Interviewer: The target is a CBS domain-containing protein from Pseudomonadota: MHRINEIMSRDVVHVAPSDSIRHAAELMARFDVGALPVCRDIRLIGMITDRDIAVRAVSAGKTPDTKVHEVASGPIEWCFDDDQIDDVQTFMADAQLRRMPVVDHDKRLVGMLSIGDLATRTDGPSRDEVANTLESVSQPRRS

The starting binder is a nanobody: EVQLVESGGGLVQAGGSLRLSCVASGIIVSSRVMAWYRQPPGNERDWVATISYWTTKYADSVKGRFTVSRDNAKNTLYLQMNSLEPEDTATYYCWDLNNDIWGQGTLVTVSS

A model of the two together, with the target as the first chain:
């Protein structure tokens, strides 16, 4: 009821650091996502976003065969599957995050949390906080 | 270079207490998600405790007996272990989850 594993998406698509950014972009298109977790042996080591590809690869003249590890962001933010929903929701609003990887205590990727997952929650006291989070992450970024 | 060095292990009788230290260099402990793991003889590593951005969590087997804390001045993570049981016998490791760096471990033996 109050933990991330109760609302997270368990069907998680990820990439390896040795995968190409072409492969990452193909998965983003196929699954309609702007970010993918980067894992080594299912353990979370980073994230790659469509912005990373545009800004760090395409703008620098890198090819689609470029490896994910050359482009991916790190260090990254994550939450644990047993974290409290309210704590994570507050953090996402403050950090303006729309998606967050979810790990177990071995840092194995076990899920993905989106603002949509928070918004579909039916329990009462966090509804105002979800609305604030959606408002915050929906605003255009100034930088 | 990032290094984590555990110490404070040893032989202790059941019911006793022990405090483990993890001294860090190359990182600032207070800015990291840090954990303690243990590896009992002949077994896989088990999670013990994690200190995260907003809370500290413990495995059910140690909850109420073990406490994680930090000393920012000494850049050190601690594990206070009370009411020790023979099943707590293991090599204890600290782990920087942000950098995926492990210490070399310190052995704790709990005798009956």
């Amino acid at each position: 009821m109050h933990r991330i594993n109760e609302i997270m998406s368990r069907d998680v698509v990820h990439v390896a650091p040795s995968d190409s950014i072409r492969h990452a972009a193909e998965l983003m298109a196929r699954f309609d996502v702007g970010a993918l977790p980067v894992c080594r042996d299912i353990r979370l080591i980073g994230m790659i976003t469509d912005r990373d590809i545009a800004v760090r690869a395409v703008s620098a003249g890198k090819t689609p065969d470029t490896k994910v590890h050359e482009v991916a962001s790190g260090p990254i933010e994550w939450c644990f599957d047993d974290d409290q929903i309210d704590d994570v929701q507050t953090f996402m609003a403050d950090a303006q995050l729309r998606r967050m990887p979810v790990v177990d205590h071995d840092k194995r990727l076990v899920g993905m949390l989106s603002i949509g997952d928070l918004a579909t929650r039916t329990d009462g006291p966090s509804r105002d906080e979800v609305a604030n989070t959606l408002e915050s992450v929906s605003q255009p970024r100034r930088s | 270079e990032v290094q984590l060095v555990e110490s404070g292990g040893g032989l202790v009788q059941a019911g006793g207490s022990l405090r483990l230290s993890c001294v860090a260099s190359g990182i600032i402990v207070s800015s990291r998600v840090m954990a303690w793991y243990r590896q009992p003889p002949g077994n896989e590593r088990d999670w013990v405790a994690t200190i995260s951005y907003w809370t500290t969590k413990y495995a059910d087997s140690v909850k109420g007996r073990f406490t994680v804390s930090r000393d920012n001045a000494k850049n050190t993570l601690y594990l206070q272990m009370n009411s020790l049981e023979p099943e707590d016998t293991a090599t204890y490791y600290c782990w920087d989850l942000n950098n995926d760096i492990w210490g070399q471990g310190t052995l704790v033996t709990v005798s009956s």

Where do they meet?

Designer: At the target's loop residues Trp78, Phe80, Asp82, Asp83, His105, Asp106 and Lys107, and its helical Asp87. Numbering is sequential along each chain, not by antibody convention. All structures and outcomes here are computed, and none is measured.

Interviewer: Each mutant is compared with the reference, the best design so far. After S52L, K57P, L97F and N98D, does the binder bind more or less avidly?

Designer: Far less, the predictions suggest, with no reliable pose. Proline cannot keep the salt bridges from CDR2's Lys57 to target Asp82 and Asp83, though any of the edits could be responsible.

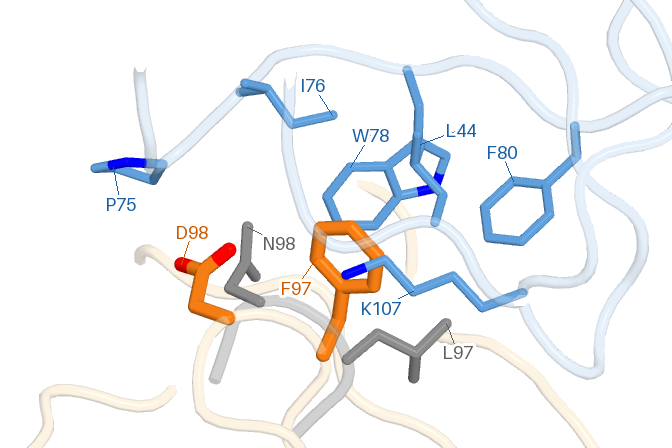
L97F and N98D overlaid on the earlier pose near target Trp78, Phe80 and Lys107, with old side chains gray, new ones orange and target residues blue. In every panel, a dashed line is a polar contact in that particular model; the description keeps to bonds found in a majority of the models.

Interviewer: Will the V33Q, Y53T, L97F mutant bind worse?

Designer: Yes, far worse in the model, and its placement is uncertain. CDR1's Val33 and CDR3's Leu97 both rest on target Trp78 and Phe80, so larger replacements may crowd those rings.

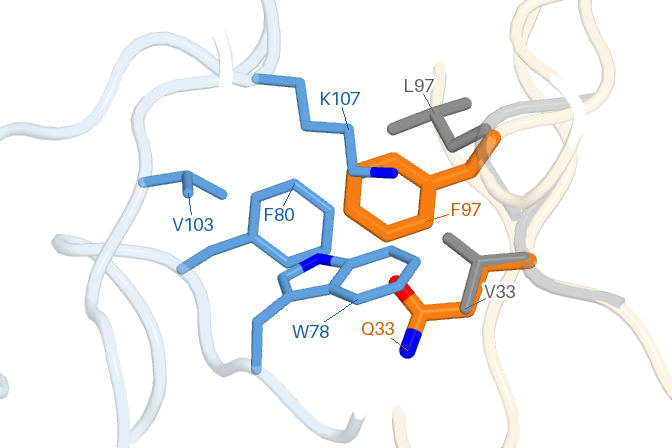
L97F and V33Q overlaid on the earlier pose near target Trp78 and Phe80.

Interviewer: Does the T50N, S52H, W95D mutant gain or lose affinity?

Designer: It loses predicted affinity. In CDR2, Asn50 keeps threonine's contacts and His52 adds a hydrogen bond to target Trp78's backbone. But CDR3's Asp95 gives up tryptophan's packing on target Asp106 and Lys107, and framework Tyr37 loses its hydrogen bond to Asp106.

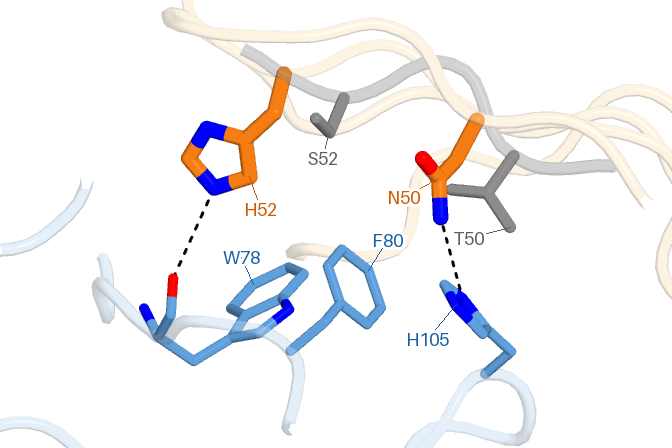
T50N and S52H beside target Trp78, Phe80 and His105.

Interviewer: Should the combination Y53W, W95F, L97R be avoided?

Designer: Yes, predicted binding drops sharply, with no dependable pose. Arginine brings positive charge near target Lys107, where leucine covered aromatic rings, which is one possible cause.

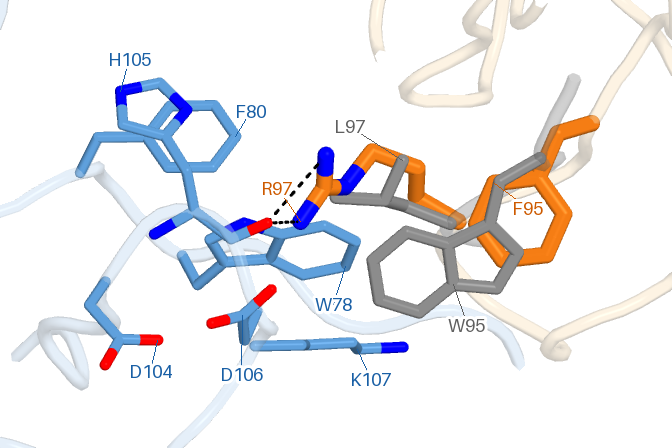
L97R and W95F near target Trp78, Phe80, Asp106 and Lys107.

Interviewer: Are Y53I, W54G and L97I expected to increase affinity?

Designer: No, a large decrease is expected, and the binder finds no clear placement. Glycine removes the CDR2 side chain that touched target Asp83, Asp87, Val88 and Phe91, while isoleucine reshapes the contact with Trp78 and Phe80.

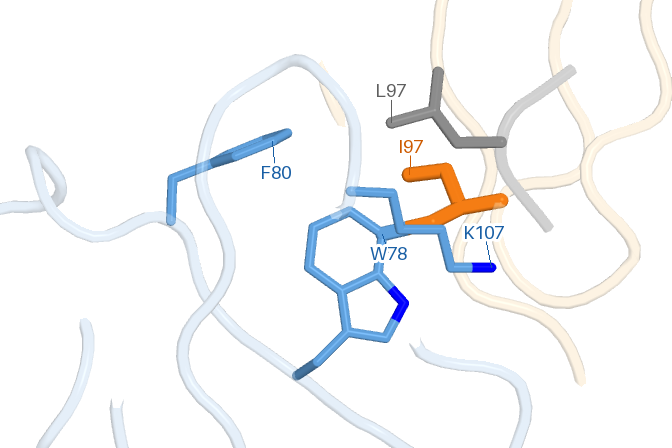
L97I near target Trp78, Phe80 and Lys107.

Interviewer: Is the W54Y, W95F, L97F mutant a predicted improvement?

Designer: No, a step backward. Tyr54 preserves tryptophan's contacts, but Phe95 has no lasting partner and Phe97 leaves target Phe80. The binder's Tyr37 again loses its bond to target Asp106.

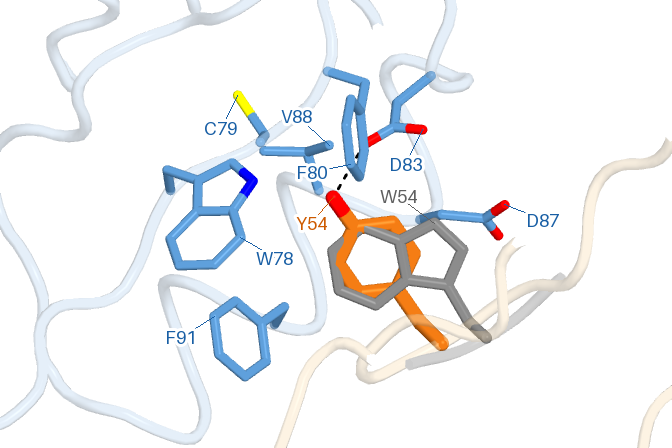
W54Y beside target Asp83, Asp87, Val88 and Phe91.

Interviewer: After V33T, W54L, T55A and K57Y, is binding more or less avid?

Designer: More avid, by prediction, so this becomes the reference. Tyr57 trades lysine's salt bridges for packing on target Phe80 and a hydrogen bond to Asp83, still touching Asp82 and His105. A ring may suit this partly aromatic patch. Thr33 keeps valine's contacts, Leu54 retains only target Asp87, and Ala55 has no steady partner. Elsewhere, binder Tyr53 reaches target Phe91 and binder Asp100 pairs with target Arg43. No single edit can take the credit.

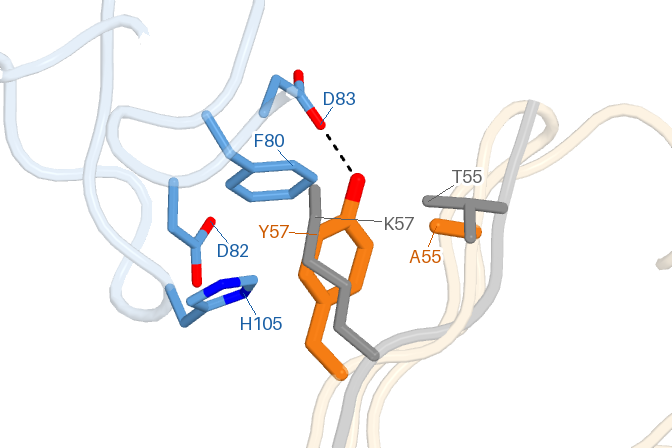
K57Y and T55A with target Phe80, Asp82, Asp83 and His105.

Interviewer: Will the T50L, Y53L, L97W mutant bind worse?

Designer: Yes, far worse computationally, without a trustworthy pose. Leucine lacks the hydroxyl that Thr50 offers target His105, and tryptophan may be too bulky at 97.

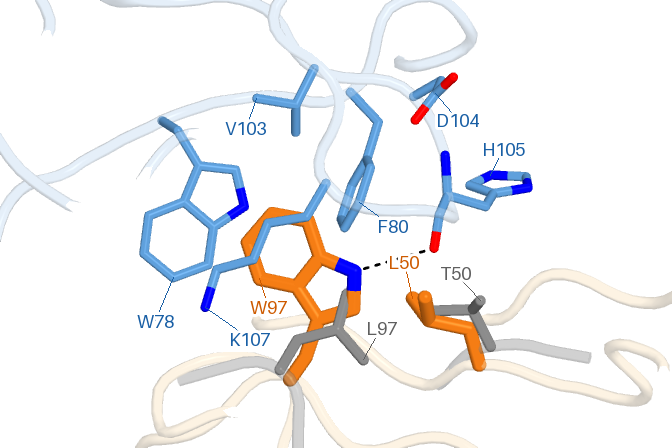
L97W and T50L near target Trp78, Phe80 and His105.

Interviewer: Do L54P, L97W, N98A and D100Q gain or lose affinity?

Designer: They lose a great deal in the prediction, and the pose is unresolved. Gln100 cannot form the salt bridge to target Arg43, proline may distort CDR2, and Trp97 recurs, so the cause is unclear.

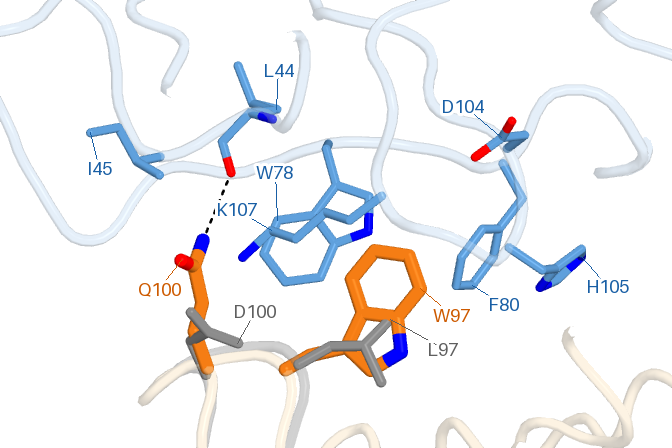
L97W and D100Q near target Trp78, Phe80 and Lys107.

Interviewer: Should V29I, M34L and Y53N be avoided?

Designer: No, they boost predicted binding and give the new reference. The contacts don't explain it: CDR1 positions 29 and 34 have no steady partner before or after, and Asn53 only grazes target Phe91, against which tyrosine packed.

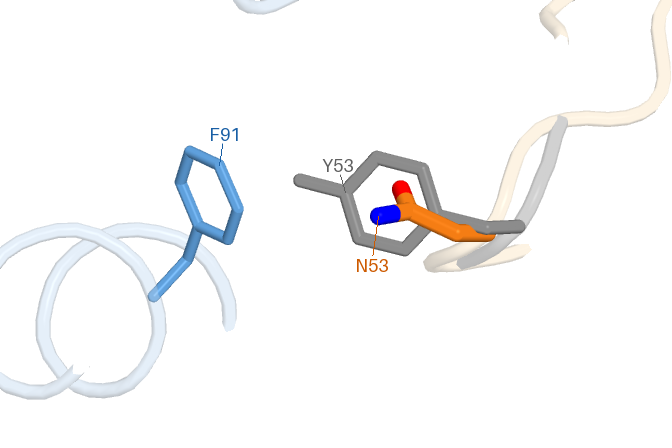
Y53N beside target Phe91.

Interviewer: Are T50V, S52Q and Y57M expected to increase affinity?

Designer: No, a steep decrease is expected, with no convincing pose. Valine and methionine drop the hydroxyls that bond to target His105 and Asp83, which may matter.

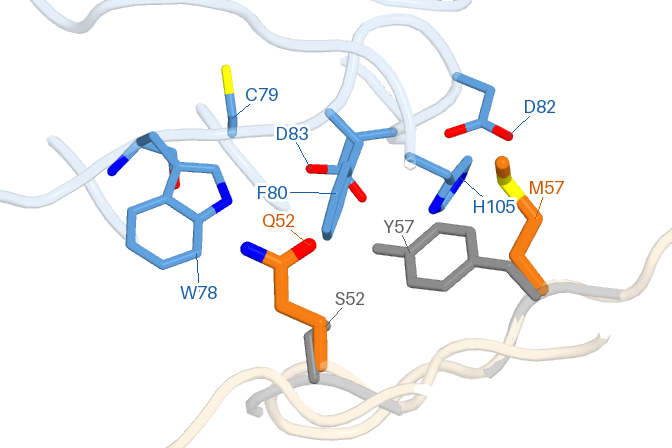
Y57M and S52Q overlaid on the earlier pose near target Phe80, Asp83 and His105.

Interviewer: Is the T50S, L54M, Y57N mutant a predicted improvement?

Designer: No, a long step backward. Met54 shifts from target Asp87 to Cys79, Val88 and Phe91. Ser50 only brushes target Phe80 and His105, and Asn57 bonds to Asp83 but loses tyrosine's packing. Polar groups without that packing seem insufficient.

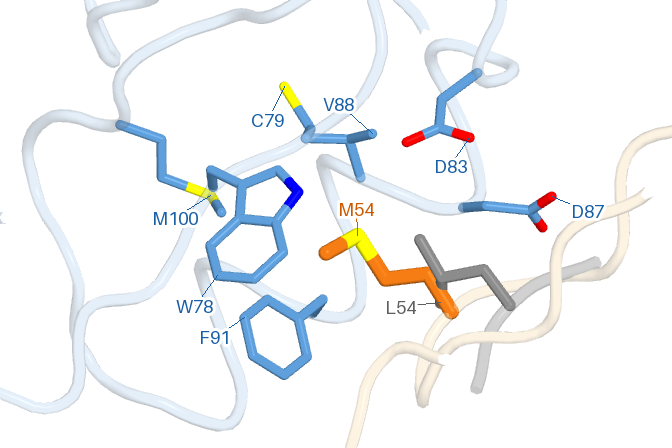
L54M beside target Cys79, Val88 and Phe91.

Interviewer: After S52E, Y57E and N98S, is binding more or less avid?

Designer: Much less avid in the model, which offers no firm pose. The glutamates put negative charge near target Asp82 and Asp83, so repulsion is plausible.

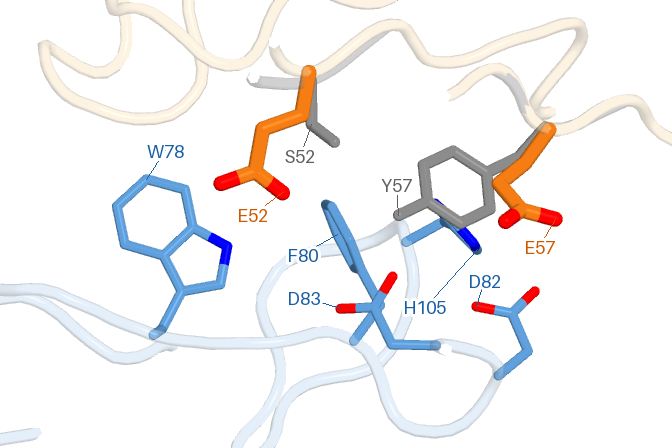
Y57E and S52E overlaid on the earlier pose near target Phe80, Asp82 and Asp83.

Interviewer: Will the T33S, L34M, N98D mutant bind worse?

Designer: Yes, it is predicted to. Ser33 keeps threonine's partners and Met34 has none. In CDR3, Asp98 scarcely reaches target Trp78, where asparagine packed, and binder Tyr57 slips off target Asp83. Looser packing may be the cost.

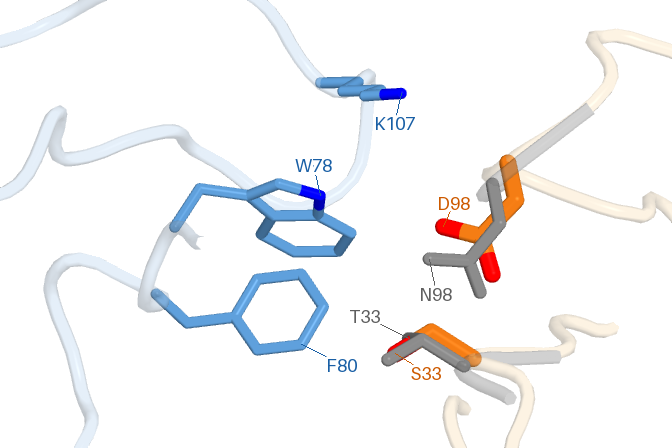
T33S and N98D beside target Trp78, Phe80 and Lys107.

Interviewer: Does the Y57W, L97M, N99D mutant gain or lose affinity?

Designer: It gains predicted affinity and becomes the reference. Trp57 keeps tyrosine's packing but hydrogen-bonds to target Asp82, including its backbone, instead of Asp83. Flexible Met97 keeps leucine's contacts and adds packing on target Lys107. Asp99 makes no steady contact. Any of them could contribute.

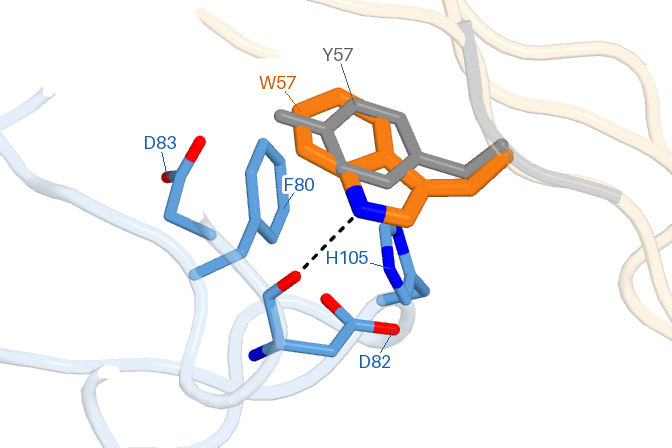
Y57W beside target Phe80, Asp82, Asp83 and His105.

Interviewer: Should T33P, W57F and N98Y be avoided?

Designer: Not necessarily; together they are predicted to be about neutral, and the reference stays. Pro33 packs like threonine. Phe57 keeps the packing without the hydrogen bonds, and binder Met97 leaves target Lys107. Tyr98 may compensate by reaching target Pro75 and bonding to Ile76's backbone.

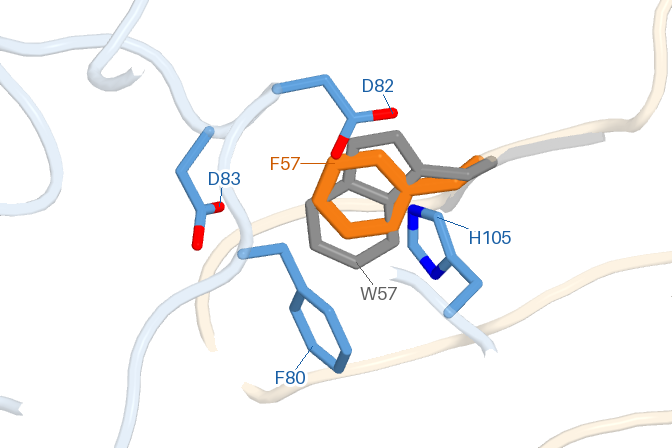
W57F beside target Phe80, Asp82, Asp83 and His105.

Interviewer: Are T50V, W57L and W95Y expected to increase affinity?

Designer: No, a large decrease is expected. Val50 loses target His105, and Leu57 loses Asp82 and Asp83; neither side chain can hydrogen-bond. Tyr95 leaves target Asp106 for Arg43, and binder Tyr37 loses its Asp106 bond too.

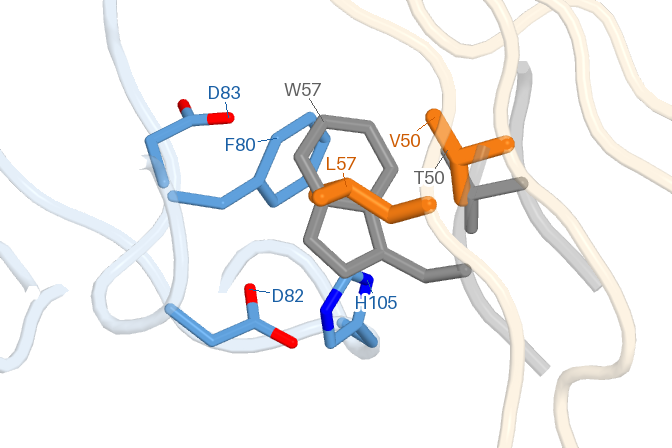
W57L and T50V near target Phe80, Asp82, Asp83 and His105.

Interviewer: Is the T33S, L54F, M97Y mutant a predicted improvement?

Designer: No, a step backward. Ser33 loses target Trp78, although Phe54 adds Phe91 and Tyr97 adds packing and a hydrogen bond at His105. Extra contacts don't guarantee a better prediction.

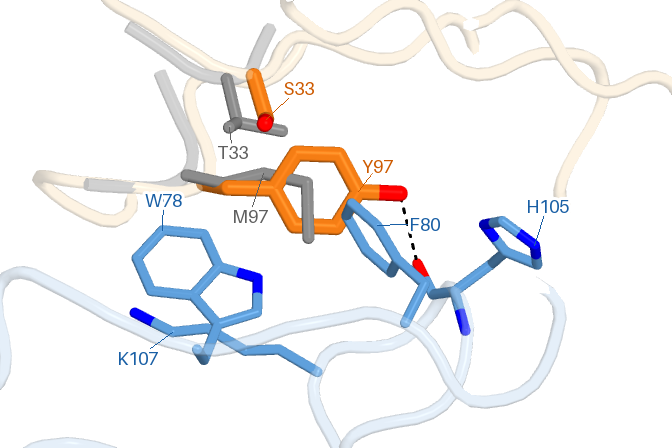
M97Y and T33S beside target Trp78, Phe80, His105 and Lys107.

Interviewer: Which design is best overall?

Designer: The one carrying V29I, V33T, M34L, Y53N, W54L, T55A, K57W, L97M and N99D. It has a confidently modelled interface and is predicted to bind far better than the start: EVQLVESGGGLVQAGGSLRLSCVASGIIISSRTLAWYRQPPGNERDWVATISNLATWYADSVKGRFTVSRDNAKNTLYLQMNSLEPEDTATYYCWDMNDDIWGQGTLVTVSS

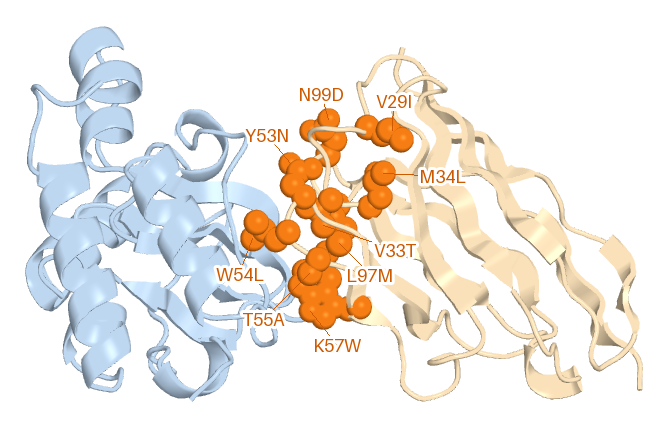
The whole final complex, target pale blue and binder pale orange, with side chains that differ from the start as orange spheres.

Interviewer: What does this target want from a binder?

Designer: The predictions favor covering target Trp78 and Phe80 with a compact residue such as threonine at binder position 33, methionine or leucine at 97, and Asn98 alongside. They favor an aromatic ring at 57, against target Phe80, Asp82, Asp83 and His105, while leucine suffices at 54, beside Asp87. Binder Thr50, Tyr37, Trp47 and Trp95 hold the target's His105 and Asp106 loop.

The predictions disfavor mutants that replace Thr50 or Trp95, put a ring at 97 or serine at 33, or bring acids toward target Asp82 and Asp83. Since edits always came in groups, these preferences are inferences from combinations.